The target is the copper resistance protein NlpE from Capnocytophaga, possibly just one domain of it. The binder is a helical miniprotein of 91 residues.

Target sequence: MKKILLASVALVLASCGDKAPYEGTYEGTFPCADCDGINVNLTIGKDTYTSEEVMNELTDEDNGKVSYDAQNKVLTLTSEKENGKIQQYQVKEDGSIVFLDEGKEITGTLASYYILKKK

Starting binder: NEELRAFFEELFEKYPEYRKKYREAMAELFSKAANASEKEAYRLQEQVIARFKEEIRKEGKDSEDARLLILALSQQFRRKFRQFLKRRKAA

This is the structural model for those sequences.
Amino acid sequence: MKKILLASVALVLASCGDKAPYEGTYEGTFPCADCDGINVNLTIGKDTYTSEEVMNELTDEDNGKVSYDAQNKVLTLTSEKENGKIQQYQVKEDGSIVFLDEGKEITGTLASYYILKKK
Amino acid sequence: NEELRAFFEELFEKYPEYRKKYREAMAELFSKAANASEKEAYRLQEQVIARFKEEIRKEGKDSEDARLLILALSQQFRRKFRQFLKRRKAA
Repeated sequence: MKKILLASVALVLASCGDKAPYEGTYEGTFPCADCDGINVNLTIGKDTYTSEEVMNELTDEDNGKVSYDAQNKVLTLTSEKENGKIQQYQVKEDGSIVFLDEGKEITGTLASYYILKKK
Repeated sequence: NEELRAFFEELFEKYPEYRKKYREAMAELFSKAANASEKEAYRLQEQVIARFKEEIRKEGKDSEDARLLILALSQQFRRKFRQFLKRRKAA
């Protein structure tokens, strides 16, 4: 009886409280050189993501796998729809994520446009 | 977004060949992928983008503005191509 009660309480606590720090919905607009921008809505779960992008009034959806390097705080998203194409993001202390171009943050005039803010 | 458009038009004035190379890469991909399987189309996309980036980088522009322009062009290229594949499939 005591073992069953402890197991039940542990399962409830584990279910209620263990959200990874990167989980959430993120929004931003990536620059586009010949359009008004690429509006991004990105929902990151523990192991999977979904995204919705709007460019030139056309909506595209994507989904795939999430991998998290907790030491460096880097997310890797692997697309199921684009033949395993990866995207990487740096998780920031304020809860935003920053797009990584070939593993490096964007600097310069448009750097802020590569920040996706958590909703 | 007026500020983004003005910024990129200024970059294209600095790097006029990048607009031409981008358009040539797009035309090449769309032609090669017209009847390709979806898997082959995405393989061709990455091949064409990699060549496009390499050609621009060899021309010796080592500035963050050039890197930004290459990135933006590559990202919008992928999205435009995905939209093309969706239209092809729906037809």

The site on the target spans a loop from Pro31 to Asp36, a largely acidic stretch from Glu53 to Asp62, the region around Glu82, and the segment from Phe99 to Tyr114. Every structure and outcome here comes from computation, with nothing measured in a lab. Edits always refer to the binder, and each is made on the running best, initially the starting design.

## Mutant 1

Problem: Do Arg5Leu, Phe8Leu, Glu64Phe and Lys86Arg together do anything to binding?

Solution: Yes, they are predicted to weaken it greatly. In helix 1, Leu5 gives up a salt bridge to target Asp36, and Leu8 loses target Pro31 and Leu110. In helix 4, Phe64 trades a hydrogen bond to target Thr107 for packing, while Arg86 keeps the lysine's links. No single edit can be blamed.

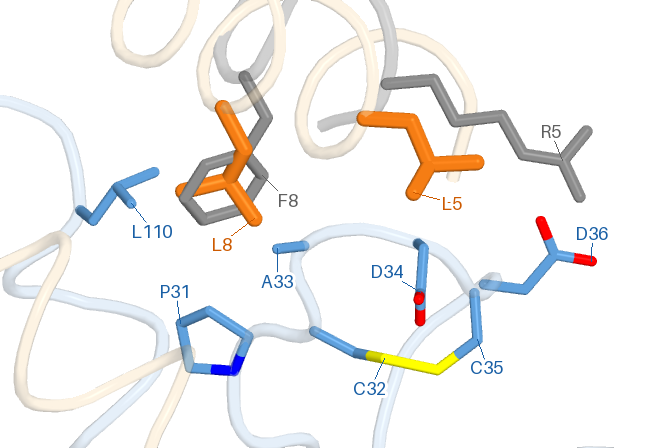
Phe8Leu and Arg5Leu near target Pro31 to Asp36 and Leu110, with old side chains gray, new ones orange and target residues blue. The close-ups each come from a single predicted structure, whose polar contacts are dashed; the text counts only contacts that most of the models share.

## Mutant 2

Problem: Is Arg79Lys expected to increase affinity?

Solution: No, little change is expected. This helix 4 lysine keeps the salt bridge to target Glu53 and adds one to Asp60, though binder Lys53 loses its bridge to target Glu102. Either positive side chain seems to suit this acidic patch.

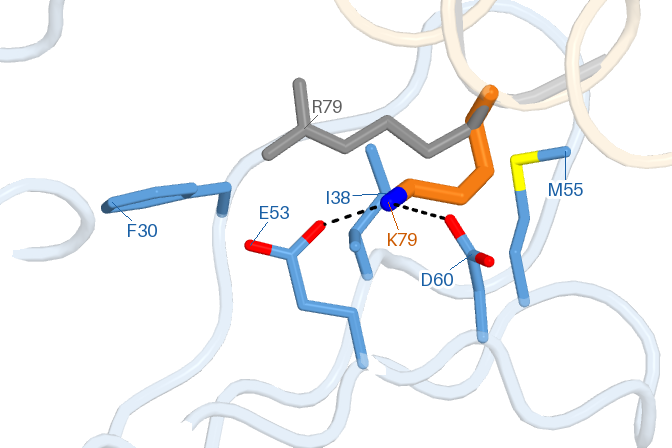
Arg79Lys beside target Glu53, Met55 and Asp60.

## Mutant 3

Problem: With Leu4Tyr, how would the binder fare against the running best?

Solution: Likely on par. Tyrosine keeps the packing on target Pro31, Leu110 and Tyr113 and hydrogen bonds to the backbone of Asp36 and Gly37. Binder Asn1 loses its own bond to target Asp36, which may offset the gain.

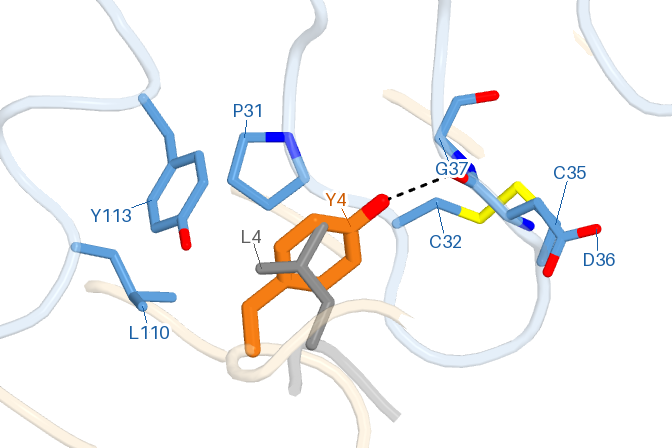
Leu4Tyr among target Pro31, Asp36, Gly37, Leu110 and Tyr113.

## Mutant 4

Problem: Should we worry that Glu46Met, Lys53Leu, Glu64Asp and Leu73Phe might harm binding?

Solution: Yes, binding is predicted to worsen. In helix 3, Met46 leaves target Lys85, and Leu53 cannot pair with target Glu102. The shorter Asp64 only grazes target Thr107, while Phe73 still rests on Ala33. The lost polar links may share the cost.

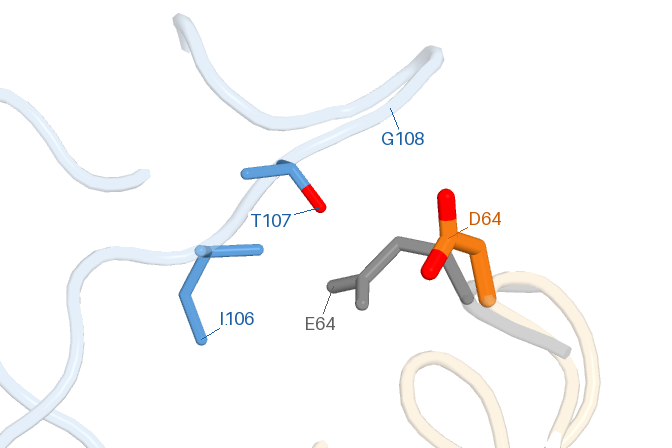
Glu64Asp near target Ile106, Thr107 and Gly108.

## Mutant 5

Problem: Does Phe7Trp change binding at all?

Solution: Not really; it is modelled as neutral. Both rings lie against target Thr109 and Leu110. The larger one finds no new partner, and a few contacts elsewhere slip.

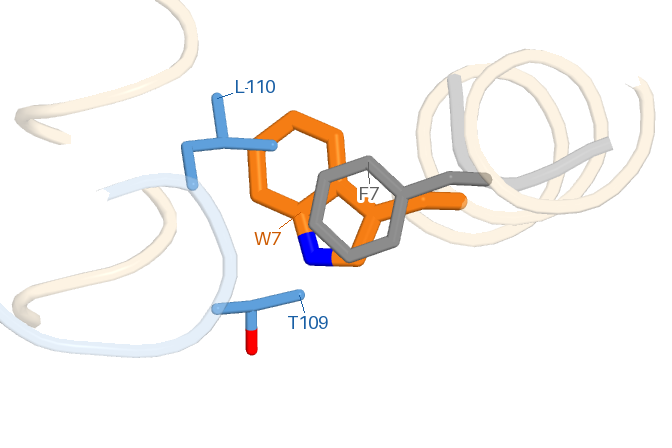
Phe7Trp against target Thr109 and Leu110.

## Mutant 6

Problem: Should Phe8Leu, Arg67Asn, Gln75Pro and Lys80Leu be expected to raise affinity?

Solution: No, a large decrease is expected. Leu8 retains only target Ala33, and Asn67 and Leu80 forfeit salt bridges to target Asp101 and Asp34, respectively. Proline may also distort helix 4, but these effects cannot be separated.

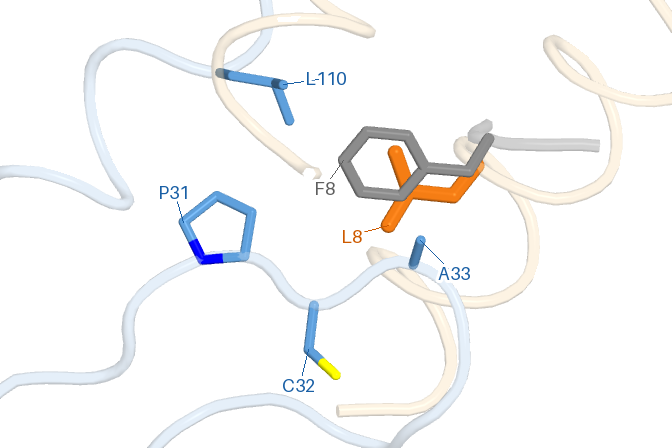
Phe8Leu near target Pro31, Cys32, Ala33 and Leu110.

## Mutant 7

Problem: Were the binder to carry Phe8Leu alone, how would it compare with the running best?

Solution: Likely worse. Phenylalanine packs against target Pro31, Cys32, Ala33 and Leu110, whereas leucine merely brushes them. The broad ring apparently fills a space that leucine cannot, which probably contributes to the setbacks in mutants 1 and 6.

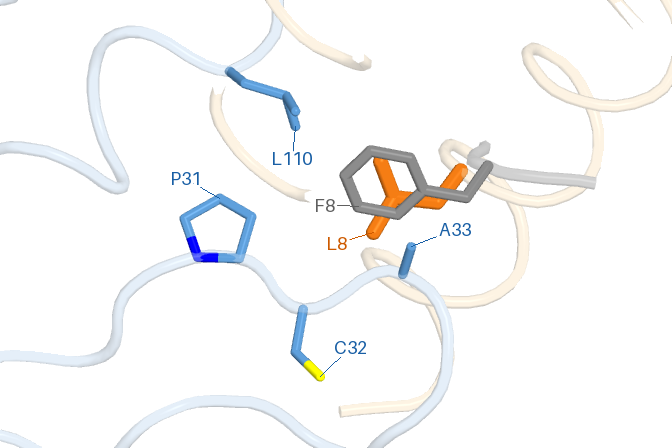
Phe8Leu on its own, facing target Pro31, Cys32, Ala33 and Leu110.

## Mutant 8

Problem: Is there reason to fear that Gln83Asn hurts binding?

Solution: No, the prediction leaves binding about the same. The shorter amide, late in helix 4, loses a hydrogen bond to the backbone of target Met55 but stays against Leu58. That bond seems dispensable.

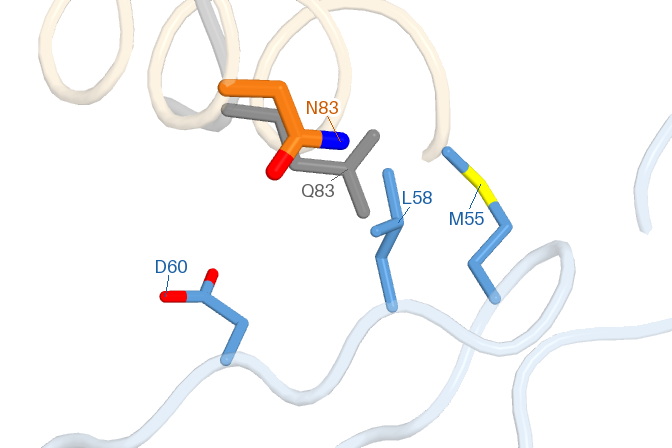
Gln83Asn near target Met55 and Leu58.

## Mutant 9

Problem: Does Lys80Arg do anything to binding?

Solution: Not really, according to the prediction. Arginine preserves the positive charge, the salt bridge to target Asp34 and the packing on Met55.

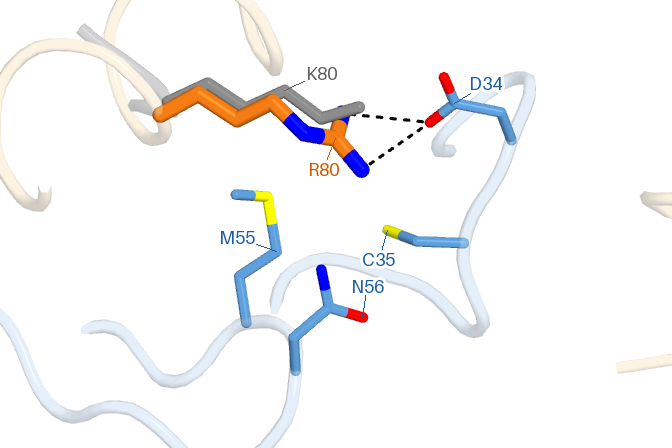
Lys80Arg beside target Asp34 and Met55.

## Mutant 10

Problem: Is Gln75Phe expected to increase affinity?

Solution: No, it is expected to stay about level. The ring settles against target Phe30, Phe99 and Tyr114, which glutamine hardly reaches. However, binder Leu71 loses target Phe99 and other contacts lapse, so the new aromatic packing may simply replace old interactions.

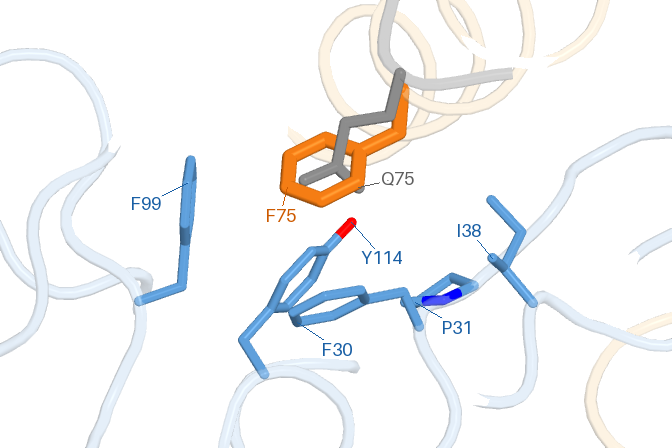
Gln75Phe among target Phe30, Phe99 and Tyr114.

## Mutant 11

Problem: How would a binder with Arg82Phe fare against the running best?

Solution: Likely about equally. Phenylalanine still packs on target Asp60 but drops the salt bridge to target Glu82, and binder Lys53 and Lys86 lose theirs too. Added packing by binder Arg67 and Arg79 may compensate.

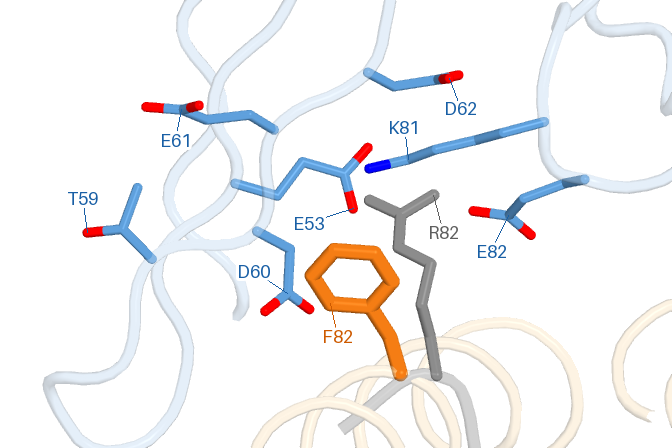
Arg82Phe near target Asp60 and Glu82.

## Mutant 12

Problem: Should we worry about Arg78Gln weakening binding?

Solution: No, predicted binding hardly moves. Glutamine replaces a positive charge close to target Lys85 with a hydrogen bond to it. That looks favorable, so the contacts do not explain the lack of gain.

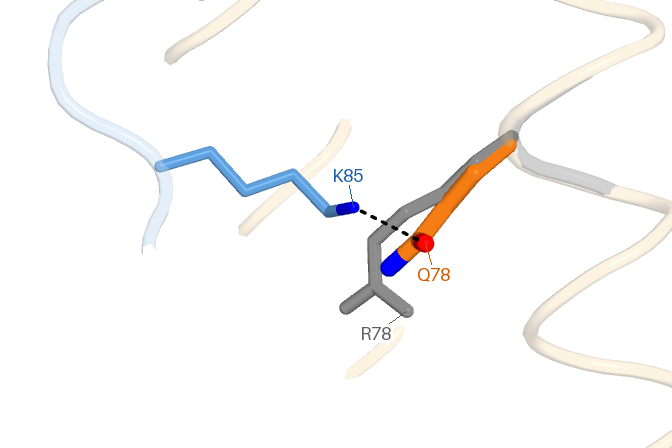
Arg78Gln beside target Lys85.

## Mutant 13

Problem: Does Leu68Glu have any effect on binding?

Solution: Yes, it is predicted to strengthen it. Leucine in this helix 4 position packs only on target Leu110. Glutamate also reaches Ile106 and Gly108 and hydrogen bonds to the backbone of Thr109 and Leu110. Its carboxylate probably satisfies backbone NH groups in this loop, which leucine cannot do. This mutant becomes the running best.

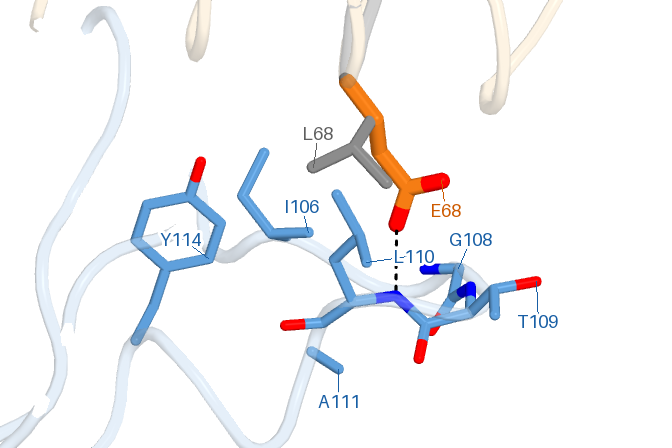
Leu68Glu against target Ile106, Gly108, Thr109 and Leu110.

## Mutant 14

Problem: Are Arg43Asn, Arg67Lys, Glu68Arg and Gln83Asn expected to increase affinity?

Solution: No, a steep drop is expected. Lys67 loses the salt bridge to target Asp101 and the backbone bonds around it. Arg68 bonds to target Thr107 instead of the Thr109 and Leu110 backbone. Contacts at binder positions 43 and 83 barely change, making 67 and 68 the likelier causes.

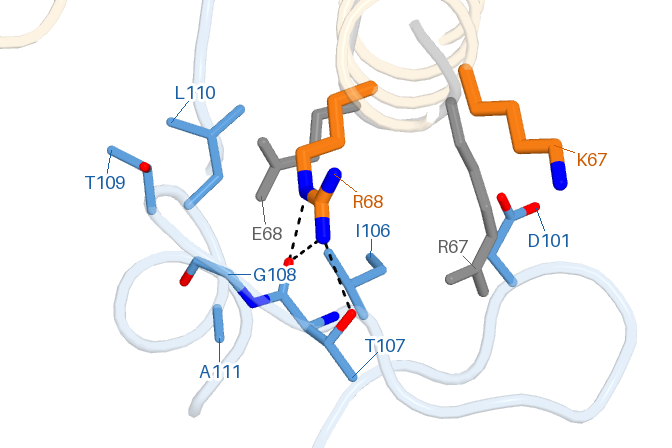
Glu68Arg and Arg67Lys near target Asp101 and Ile106 to Ala111.

## Mutant 15

Problem: With Leu4Pro, Arg5Leu, Phe12Lys and Arg79Lys, how would the binder fare against the running best?

Solution: Likely better. Pro4 packs on target Pro31 and Leu110 as well as Tyr113, which binder Glu3 now also engages. Leu5 exchanges the salt bridge to target Asp36 for packing on Asp34 and Cys35, Lys12 leaves target Ala33, and Lys79 adds a bridge to target Asp60.

Proline is often tolerated at the start of a helix and may help seat this one, but no edit earns individual credit. All four join Glu68 in the new running best.

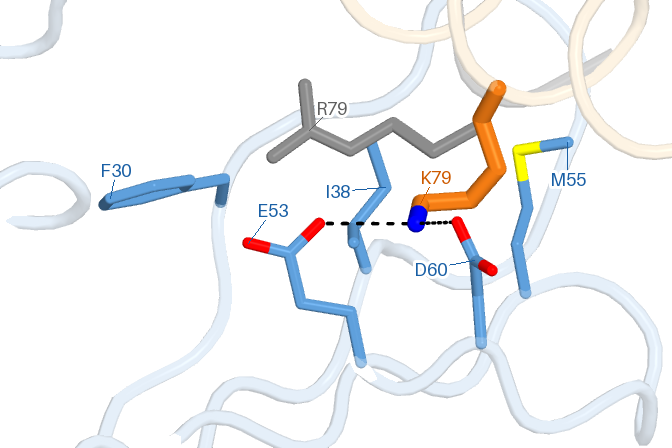
Arg79Lys among target Ile38, Glu53, Met55 and Asp60.

## Mutant 16

Problem: Is Phe8Ile a cause for concern about binding?

Solution: Yes, binding is predicted to suffer. Isoleucine keeps target Ala33 and Leu110 but loses Pro31 and Cys32, and binder residues 3 to 5 shed some packing. As with leucine, a smaller greasy side chain seems a poor substitute for the ring.

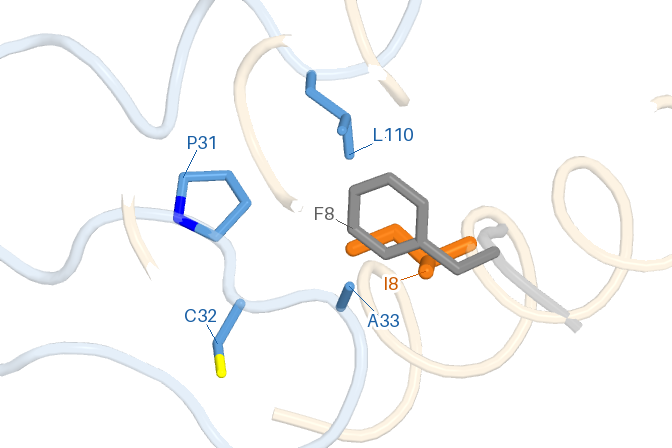
Phe8Ile facing target Pro31, Cys32, Ala33 and Leu110.

## Mutant 17

Problem: Do Arg19Asp, Tyr42Arg, Arg43Ala and Lys58Glu do anything to binding?

Solution: Yes, they weaken it in the prediction. Arg42, in helix 3, keeps target Asn83 but loses the tyrosine's packing on Glu82 and its bond to the Lys81 backbone. The other positions have little or no target contact, although removing their positive charges could matter against an acidic surface.

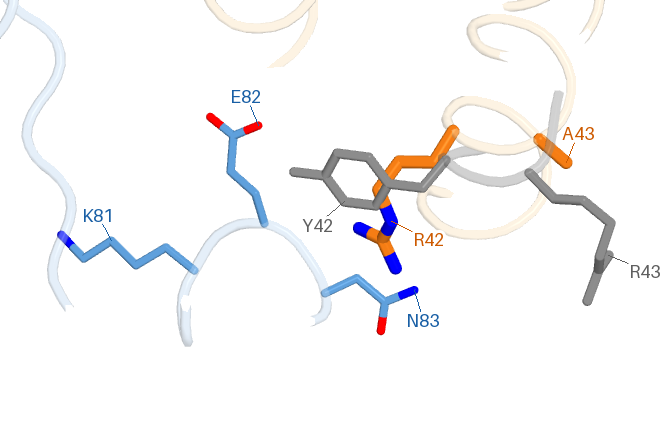
Tyr42Arg and Arg43Ala near target Lys81, Glu82 and Asn83.

## Mutant 18

Problem: Is affinity expected to rise with Glu3Gln, Phe8Met, Tyr42Gln and Glu68Asp?

Solution: No, it is expected to fall. Gln3 lets go of target Tyr113, Met8 holds only target Ala33, and Gln42 loses the bond to target Lys81. Asp68 keeps the backbone bonds to target Thr109 and Leu110 but loses Ile106. The result fits a need for Phe8 without isolating it.

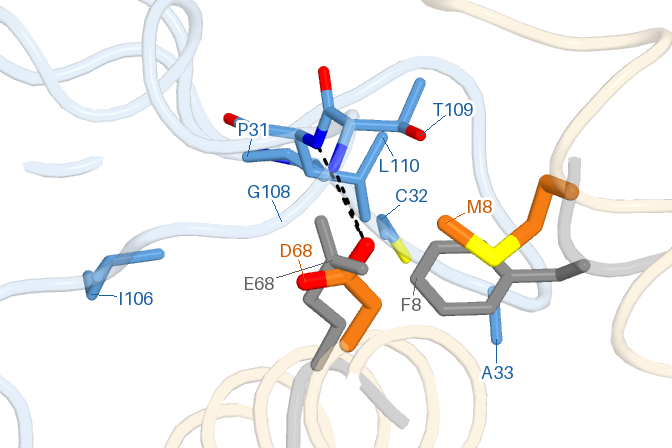
Glu68Asp and Phe8Met near target Pro31 to Ala33 and Ile106 to Leu110.

## Mutant 19

Problem: Were it to carry Phe7Leu, Lys53Leu, Arg67Phe and Lys80Ser, how would the binder compare with the running best?

Solution: Likely far worse. Phe67 packs on target Asp101 and Ile106 but cannot make arginine's salt bridge or backbone hydrogen bonds. Leu53 loses target Glu102, while positions 7 and 80 keep similar contacts. Losing Arg67 is a plausible main cause, though it is never tested alone.

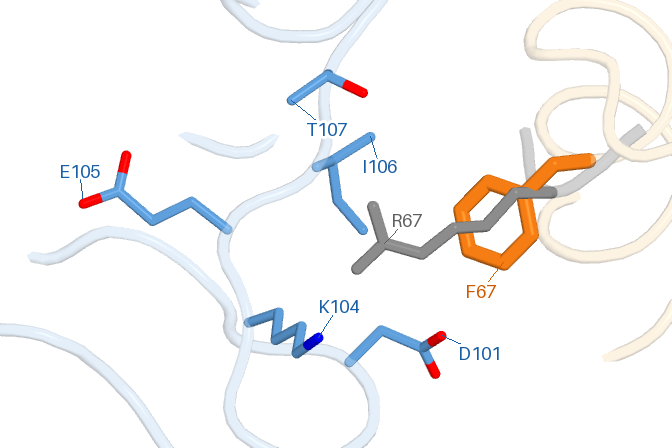
Arg67Phe near target Asp101, Lys104, Glu105 and Ile106.

## What the target wants

The best design overall is mutant 15, which carries Leu4Pro, Arg5Leu, Phe12Lys, Leu68Glu and Arg79Lys. It is predicted to bind better than the start, with a confidently modelled interface.

Final binder: NEEPLAFFEELKEKYPEYRKKYREAMAELFSKAANASEKEAYRLQEQVIARFKEEIRKEGKDSEDARELILALSQQFRKKFRQFLKRRKAA

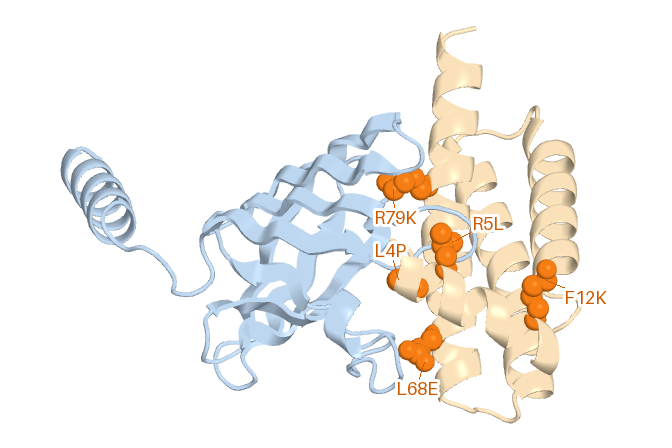
The final complex, with the target pale blue, the binder pale orange and side chains that differ from the start as orange spheres.

The predictions most clearly favor phenylalanine at binder position 8, covering target Pro31 to Ala33 and Leu110, and glutamate at 68, bonding to the target's Thr109 and Leu110 backbone. They also appear to favor arginine at 67, facing target Asp101, since every mutant replacing it fares far worse, though always alongside other edits.

Binder Pro4, Leu5, Lys12 and Lys79 are favored as a set. The models also support nonpolar packing at 7 and 71, a positive charge at 79 for target Glu53 and Asp60 and, more tentatively, Tyr42, Lys53 and Glu64 for their polar links. Positions 75, 78, 80, 82 and 83 each tolerate a substitution without predicted gain.

The predictions argue against smaller aliphatic residues at 8, against giving up the polar bonds of Arg67 or Glu68, and against assuming that an extra contact means a better binder.